The target was a virulence factor from Bacillota.

Target sequence: MDSLESKKALNFDLNDSLLKKYYPSKNYKKGWSDLKKYFINNGFKHRQYSGYVSLYPISMAEVVQIIKKLSSNYTWLKYCVKEFDVTIVSDEYSMKSYIQPVDVFD

Starting minibinder sequence: MIYNFKFRFVLDKKGEEFILVSGFPPGEKEPAATLAFHIRPEDDDGAAAFRKQLPELAKAKGATPDFTKQMGDAIFN

Modelled complex:
Amino acid sequence: MDSLESKKALNFDLNDSLLKKYYPSKNYKKGWSDLKKYFINNGFKHRQYSGYVSLYPISMAEVVQIIKKLSSNYTWLKYCVKEFDVTIVSDEYSMKSYIQPVDVFD
Amino acid sequence: MIYNFKFRFVLDKKGEEFILVSGFPPGEKEPAATLAFHIRPEDDDGAAAFRKQLPELAKAKGATPDFTKQMGDAIFN
């Protein structure tokens, strides 16, 4: 029996000064493109700023595995990250379920 | 009581990777507990760190069985 999973949202930021220092080429802004490509290839869709949301429900443990692999592949990343938060995306659909009328007869 | 969970990826001073899992009572700004899971390169299974560490970390923090169960549900679902 599969358990119900939720989509997960990623929100992170890089320090541009540290990115410039540690990224392995002069075109350090490409670090953002590297991350975007990685997350899109791993089942996420880009949102505003540096936000990503999974295309399908996945477990938090699976998200952590994706982040582990990211950190291993881009060794410069750990020096540049300011914050990296993951949130459970279930609020919008859950609240809609609560506020829907039980019965509409008019 | 249903807790809300937040997950934050952090490094310690030695560059060791952790994920902080904080459980908040409804409407509260302060978490009831925060558990720090060590995410190591040698763990090939993304679930392994959580599975191995959750019982010990929960016990060390004095987390209730209900809180601990809900955290596990948030991690694995």

All structures and outcomes described here were computed, and none was measured by experiment.

Trial 1 added I39Y to a binder loop and was predicted to make binding weaker than in the starting design. I39 had packed against V64 and K68 on a target helix. The variant could not be placed reliably on the target, so its contacts were unknown, but the larger ring and polar hydroxyl of tyrosine may have fitted poorly where a compact aliphatic side chain had sat. The starting sequence remained the working design.

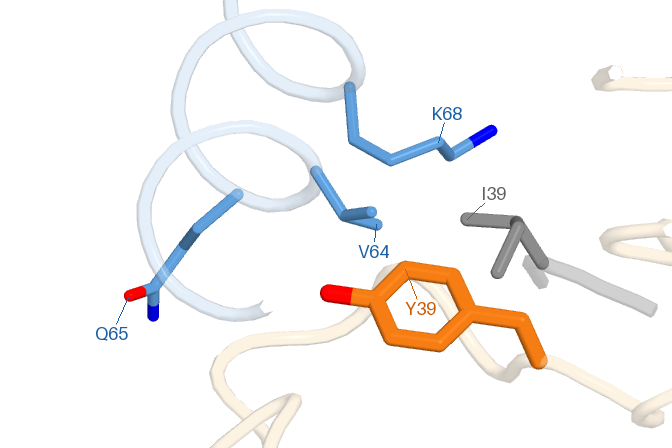
I39Y beside target V64, Q65 and K68, with the old side chain in gray, the new one in orange and target residues in blue. The close-ups each come from a single predicted structure, whose polar contacts are dashed; a bond that most other predictions lack is treated as absent in the text.

Trial 2 combined F5Y in the binder's first strand with D44E in a loop, and the modeling suggested that the pair loosened binding. F5 had only grazed target I88, and D44 had only grazed target Q65. No dependable complex emerged, and such marginal contacts did not explain why two conservative edits should cost anything. Both were dropped.

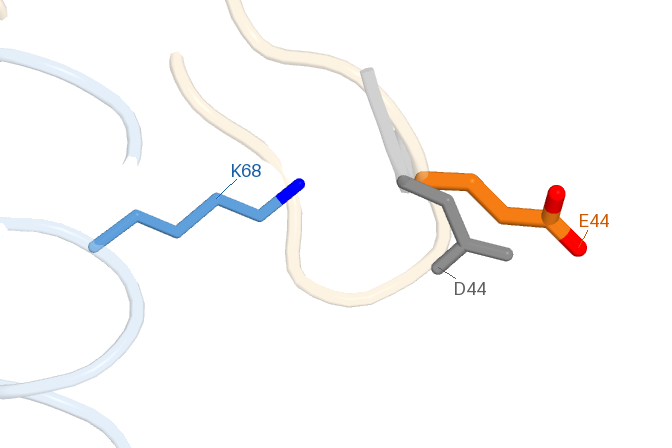
D44E with target K68.

With F7D in the first strand and A74S in the second helix, the trial 3 binder likely ranked far below the working design. F7 had rested on target M60 and V86 while making a backbone-to-backbone hydrogen bond with V86, whereas A74 had scarcely reached target M60 and I88. The variant's position was uncertain. A carboxylate is costly to bury among hydrophobic side chains, which made F7D the more plausible cause, although it was not tested alone. Neither edit was kept.

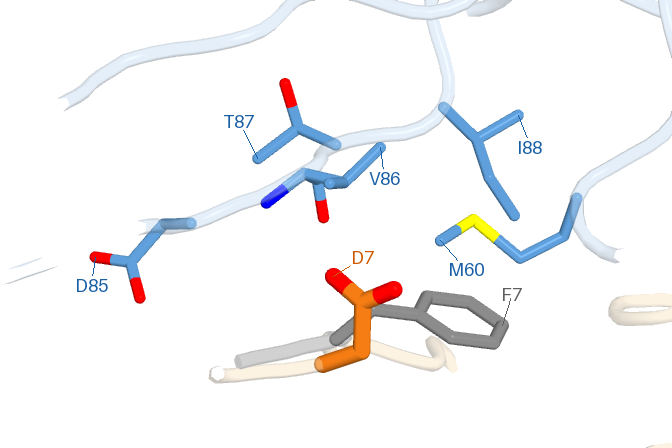
F7D laid onto the earlier design's pose, with target M60, V86 and I88.

In trial 4, adding F7V and F76L was expected to weaken binding. The two edits removed the ring lying on target M60 and V86 and the second-helix ring lying on target A61. The model gave no trustworthy arrangement for their replacements. Since both stayed hydrophobic, size or shape probably mattered at one position at least. The working design kept both phenylalanines.

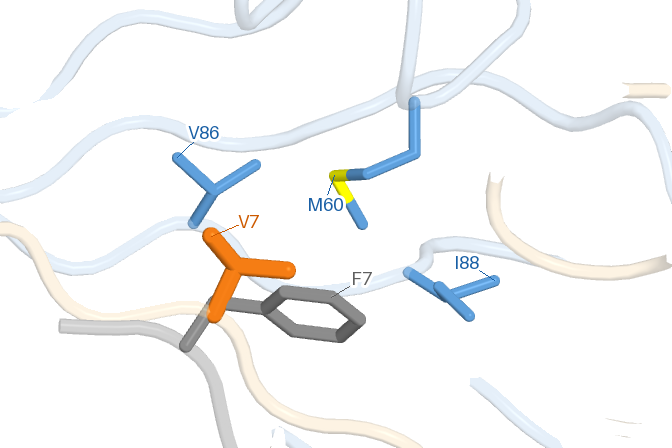
F7V with target M60, V86 and I88.

Trial 5 paired G46R in the binder's first helix with F76V in its second, and the computation pointed to looser binding. The backbone of G46 had hydrogen-bonded to target Q65, and F76 had covered target A61. The new contacts could not be established. A long, positive arginine might have been crowded by the target helix or repelled by its K68, and valine might have covered A61 less well. The pair was set aside.

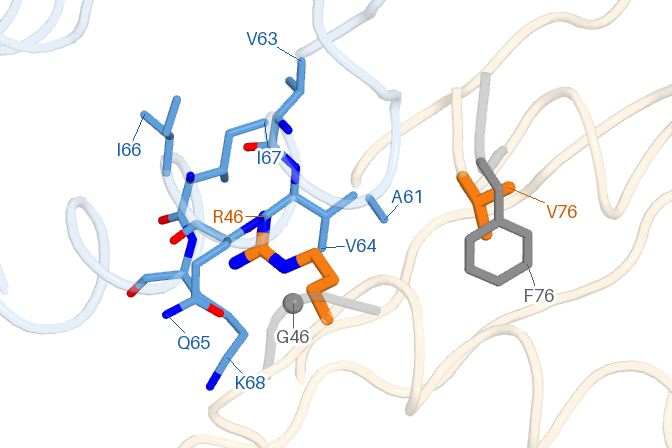
G46R and F76V laid onto the earlier design's pose, with target residues including A61, V64, Q65 and K68.

With F7Y and A74K in trial 6, the binder was predicted to rank far below the working design. It had no convincing placement, leaving only the old contacts to reason from. Tyrosine would have brought a hydroxyl to the ring's hydrophobic seat on target M60 and V86, and lysine would have brought bulk and charge near target M60 and I88. Either could have been responsible, and both were discarded. Every replacement of F7 had now fared poorly, though always alongside another edit.

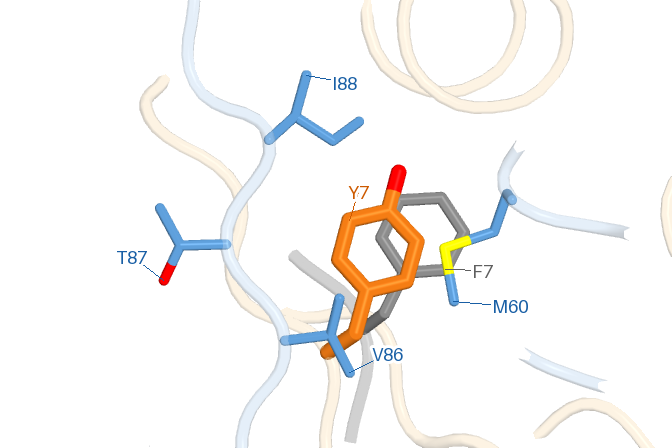
F7Y with target M60, V86, T87 and I88.

Trial 7 added F50W in the first helix and I75M in the second, which together were predicted to make binding weaker. F50 had packed against target A61 and V64, and the backbone of I75 had hydrogen-bonded to the backbone of target M60 and A61. How the variant sat was unresolved. The larger indole may have crowded the target helix, or the flexible methionine may have held those backbone bonds less steadily. Neither edit went forward.

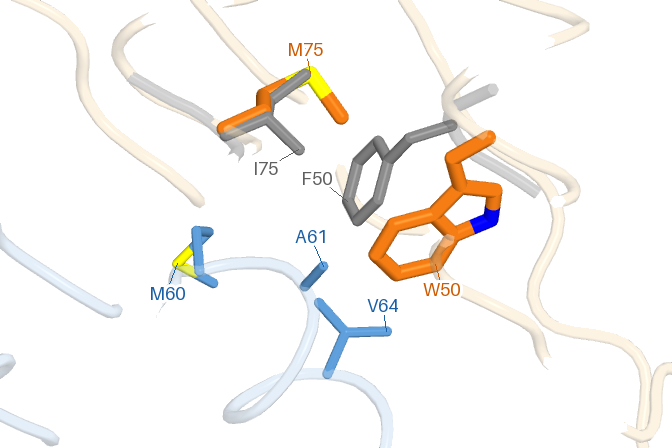
F50W and I75M laid onto the earlier design's pose, with target M60, A61 and V64.

Trial 8 made L11W in the first strand, and the modeled complex suggested much tighter binding. L11 had packed only against target K78. W11 kept that contact and also reached target I67, S71, V81 and F84, while binder F9 gained packing on target V64 and V86. The broad indole appeared to fill a largely hydrophobic space between the target's helices and strand that leucine was too small to span. The L11W variant became the working design.

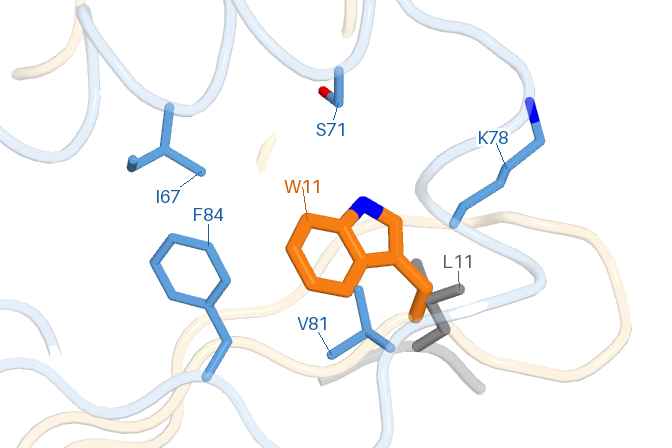
L11W with target I67, S71, K78, V81 and F84.

With G46V, the trial 9 binder likely ranked alongside the new working design. Valine preserved the backbone hydrogen bond to target Q65 and added packing on target A61, V64 and Q65. Elsewhere, binder K6 formed a salt bridge with target D85 and binder I19 reached V64, but binder F7 and I39 lost their packing on target I88 and V64, respectively. The gains and losses may have canceled, and the edit was not adopted in this trial.

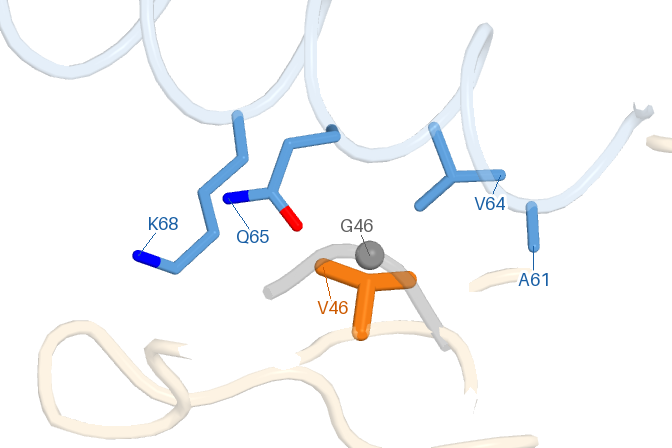
G46V with target A61, V64, Q65 and K68.

In trial 10, adding G15W to the second strand was expected to weaken binding. The tryptophan lay against target K78, which glycine had barely approached. Binder I19 gained contact with target V64, but binder I39 lost it, and G46 lost its backbone hydrogen bond to target Q65. Bulk at this edge may have shifted the binder enough to disturb its grip on the helix. Glycine was retained.

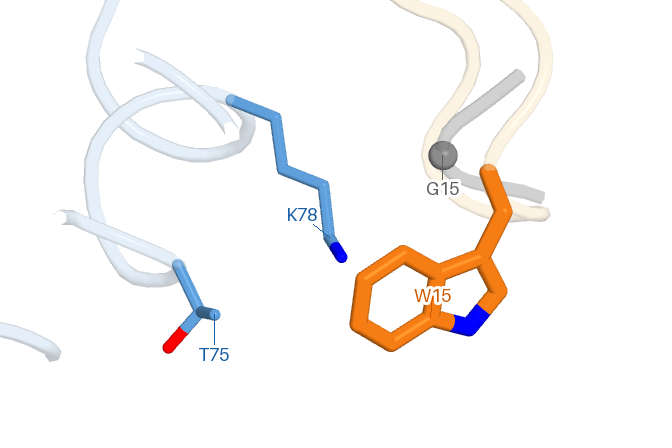
G15W with target T75 and K78.

Trial 11 made I19F in the second strand, and the model suggested little change in binding. I19 had only brushed target M60 and V64, whereas F19 packed against V64, and binder F9 picked up target V63. In exchange, W11 lost its packing on target S71, and P41 its backbone hydrogen bond to target K68. The ring seemed to redistribute contacts without a net benefit, so the working design was unchanged.

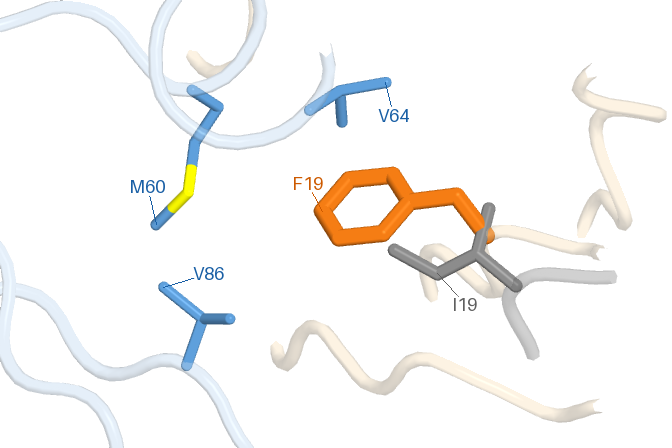
I19F with target M60, V64 and V86.

With E17D in the second strand and P41I in a loop, the trial 12 binder likely ranked far below the working design. The shorter D17 traded a hydrogen bond to target S71 for packing and a salt bridge with target K68. I41 lay on target V64 and Q65, and binder K6 gained a salt bridge with target D85. However, the backbone hydrogen bonds from binder positions 41 and 43 to K68 disappeared, as did the packing of I39 on target V64 and F7 on target I88. Removing the rigid proline may have reshaped the loop, though its effect could not be separated from that of E17D. Both edits were dropped.

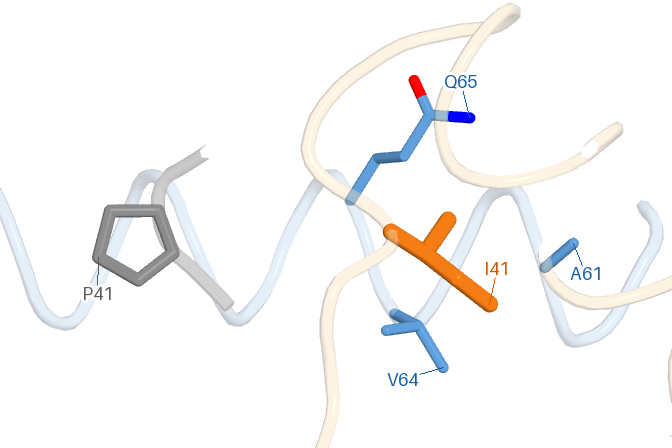
P41I with target A61, V64 and Q65, the old binder laid onto the new pose.

Trial 13 added N77K at the binder's C-terminus and was predicted to leave binding about the same. Both asparagine and lysine made a backbone hydrogen bond to target K8. A contact made through the main chain presumably depended little on the side chain attached to it. N77 stayed.

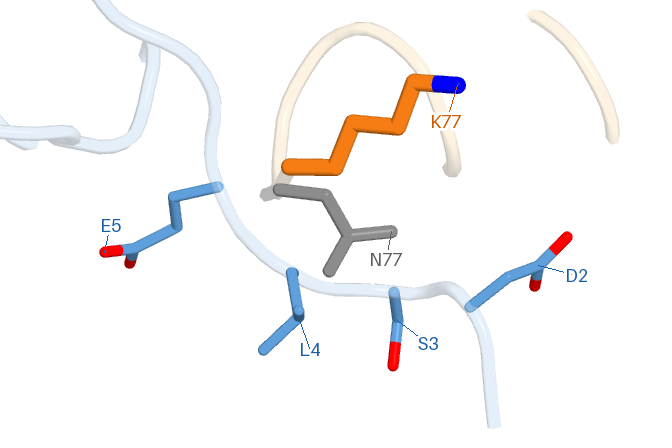
N77K with target D2, S3, L4 and E5.

Trial 14 made E17I, and the modeled complex indicated essentially unchanged binding. Isoleucine gave up the hydrogen bond to target S71 and only skimmed that residue and K68. Binder W11 now hydrogen-bonded to S71, I19 packed against target V64, and a backbone bond to target K68 passed from P41 to R40. The glutamate therefore seemed dispensable, perhaps because tryptophan could satisfy the serine instead. The edit was not carried forward.

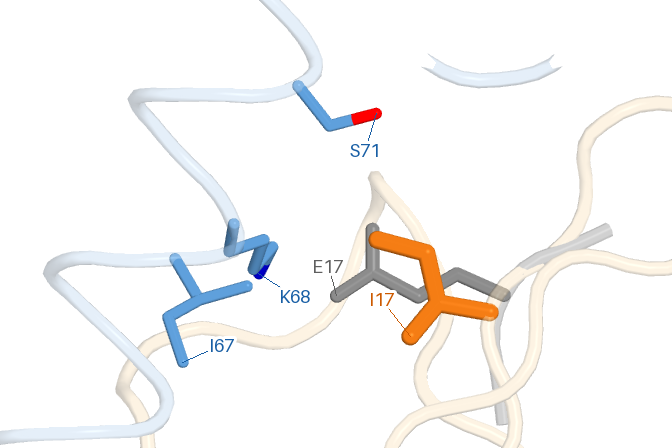
E17I with target I67, K68 and S71.

With E17L and F50L in trial 15, the binder likely ranked above the working design. L17 exchanged the hydrogen bond to target S71 for packing on target I67, while L50 kept the contact F50 had made with target V64. W11 again bonded to S71, and F9 and I19 gained packing on target V63 and V64, respectively. F7 lost its packing on target V86, and P41 its backbone bond to target K68. Leucine branches farther from the backbone than isoleucine, which may have let it settle on the hydrophobic I67, but F50L could also have contributed. Both edits joined L11W in the working design.

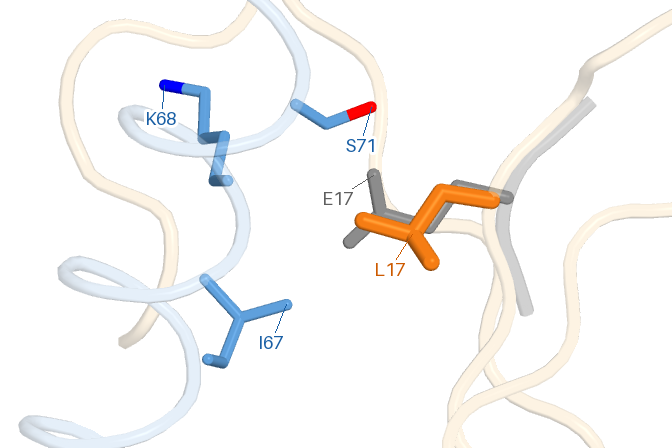
E17L with target I67, K68 and S71.

Trial 16 combined I19F and G46V, and the modeled complex suggested tighter binding than in the updated working design. F19 covered target M60 as well as V64, and V46 added packing on target V64 and Q65 while keeping the backbone bond to Q65. P41 regained its bond to target K68 and L50 reached target A61, although binder R8 lost its salt bridge with target D85. Each edit had been about neutral alone in the earlier background. They may have complemented each other in enclosing V64, or the smaller L50 may have made room for them; the trials did not distinguish these explanations. Both were carried forward.

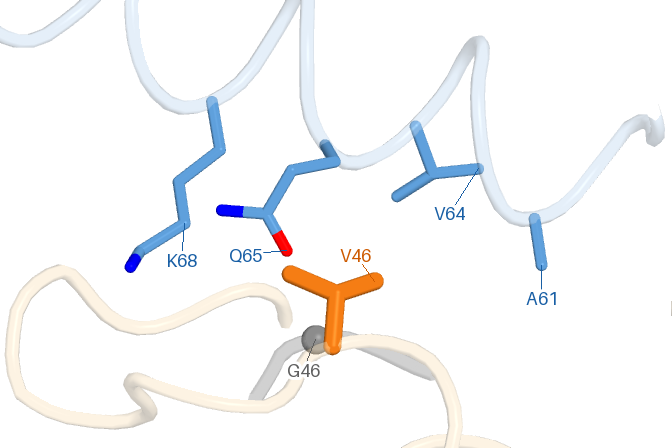
G46V with target A61, V64, Q65 and K68.

In trial 17, adding R40K to a binder loop was expected to make no appreciable difference to binding. Arginine and lysine alike had only glancing contact with target K68. The swap preserved the positive charge at a position whose side chain apparently did little at the interface. R40 was kept.

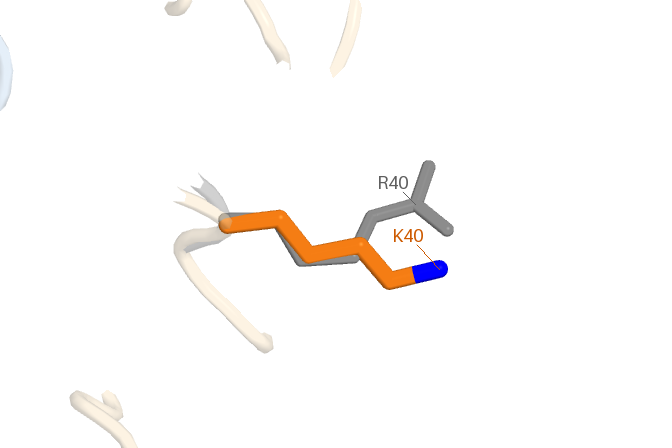
R40K, with no target residue near enough to be drawn.

Trial 18 made F76M, and the model suggested that binding stayed much as it was. Methionine gave up the ring's packing on target A61 and lay only loosely near target E5, S59 and A61. The neighboring binder residue N77 gained packing on target L4 and a backbone hydrogen bond to target K8, which may have compensated. The ring thus did not appear essential in this background, but F76 remained in the working design.

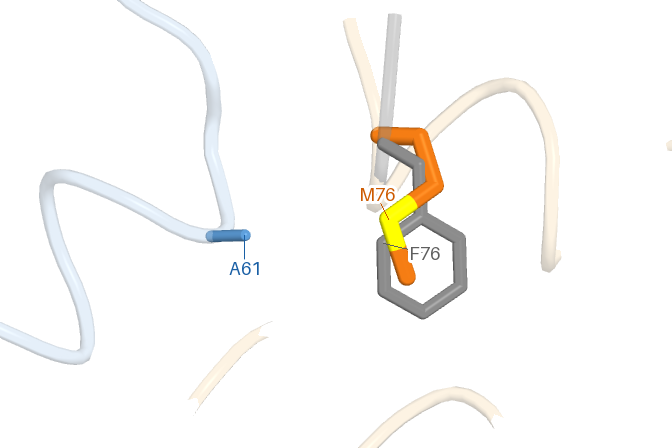
F76M with target A61.

With D45L in a loop and I75V in the second helix, the trial 19 binder likely ranked level with the working design. Position 45 hardly met target Q65 as either residue. V75 lost the packing that isoleucine had made on target A61 but retained the backbone hydrogen bonds to target M60 and A61, which were probably this position's main contribution. Neither edit was taken up.

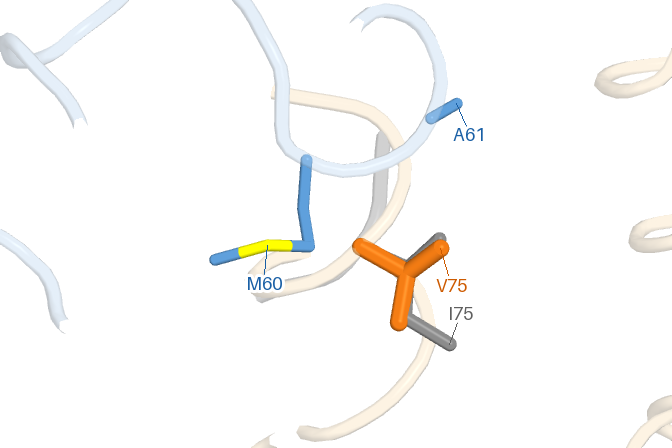
I75V with target M60 and A61.

The best design overall was the one from trial 16, carrying L11W, E17L, I19F, G46V and F50L. It was predicted to bind far better than the starting design, and its interface was modeled with confidence.

Final sequence: MIYNFKFRFVWDKKGELFFLVSGFPPGEKEPAATLAFHIRPEDDDVAAALRKQLPELAKAKGATPDFTKQMGDAIFN

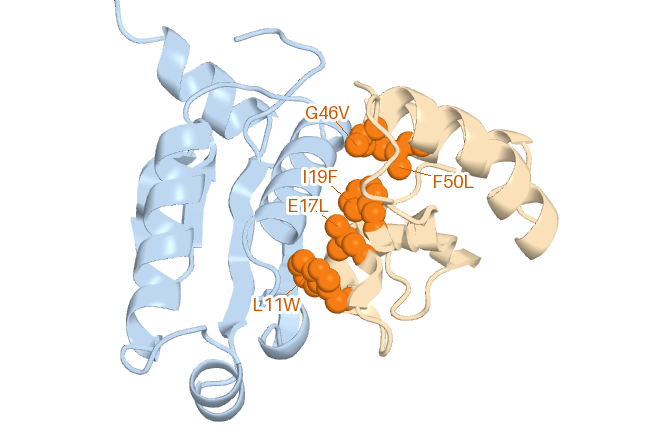
The whole final complex, with the target in pale blue, the binder in pale orange and the side chains that differ from the start as orange spheres.

Taken together, the predictions favored a binder that covered the target's hydrophobic helix face and adjoining strand, held in register by backbone hydrogen bonds. The clearest preference was for tryptophan at binder position 11, which in the final model lay among target I67, L77, K78, V81 and F84 and hydrogen-bonded to S71. Phenylalanines at binder positions 7 and 9 supplied further nonpolar packing while their backbones paired with target V86 and F84, although F9 was never varied. Along the target helix from M60 to I67, the favored binder side chains were leucines at 17 and 50, an aromatic ring at 19 and a small branched valine at 46, each supported only as part of a pair, together with the original isoleucine at 39. Backbone bonds from binder P41 and D43 to target K68, from V46 to target Q65, and from I75 to target M60 and A61 completed the interface. Binder positions 40, 45 and 77 tolerated the edits tried, as did 75 with valine and 76 with methionine.

The predictions disfavored tyrosine at binder position 39 and tryptophan at 15. With less certainty, because the edits came in pairs, they also argued against a smaller or more polar residue at 7, arginine at 46, tryptophan at 50 and loss of the proline at 41. New salt bridges did not accompany any predicted improvement, whereas well-fitted hydrophobic packing around target V64 and I67 did.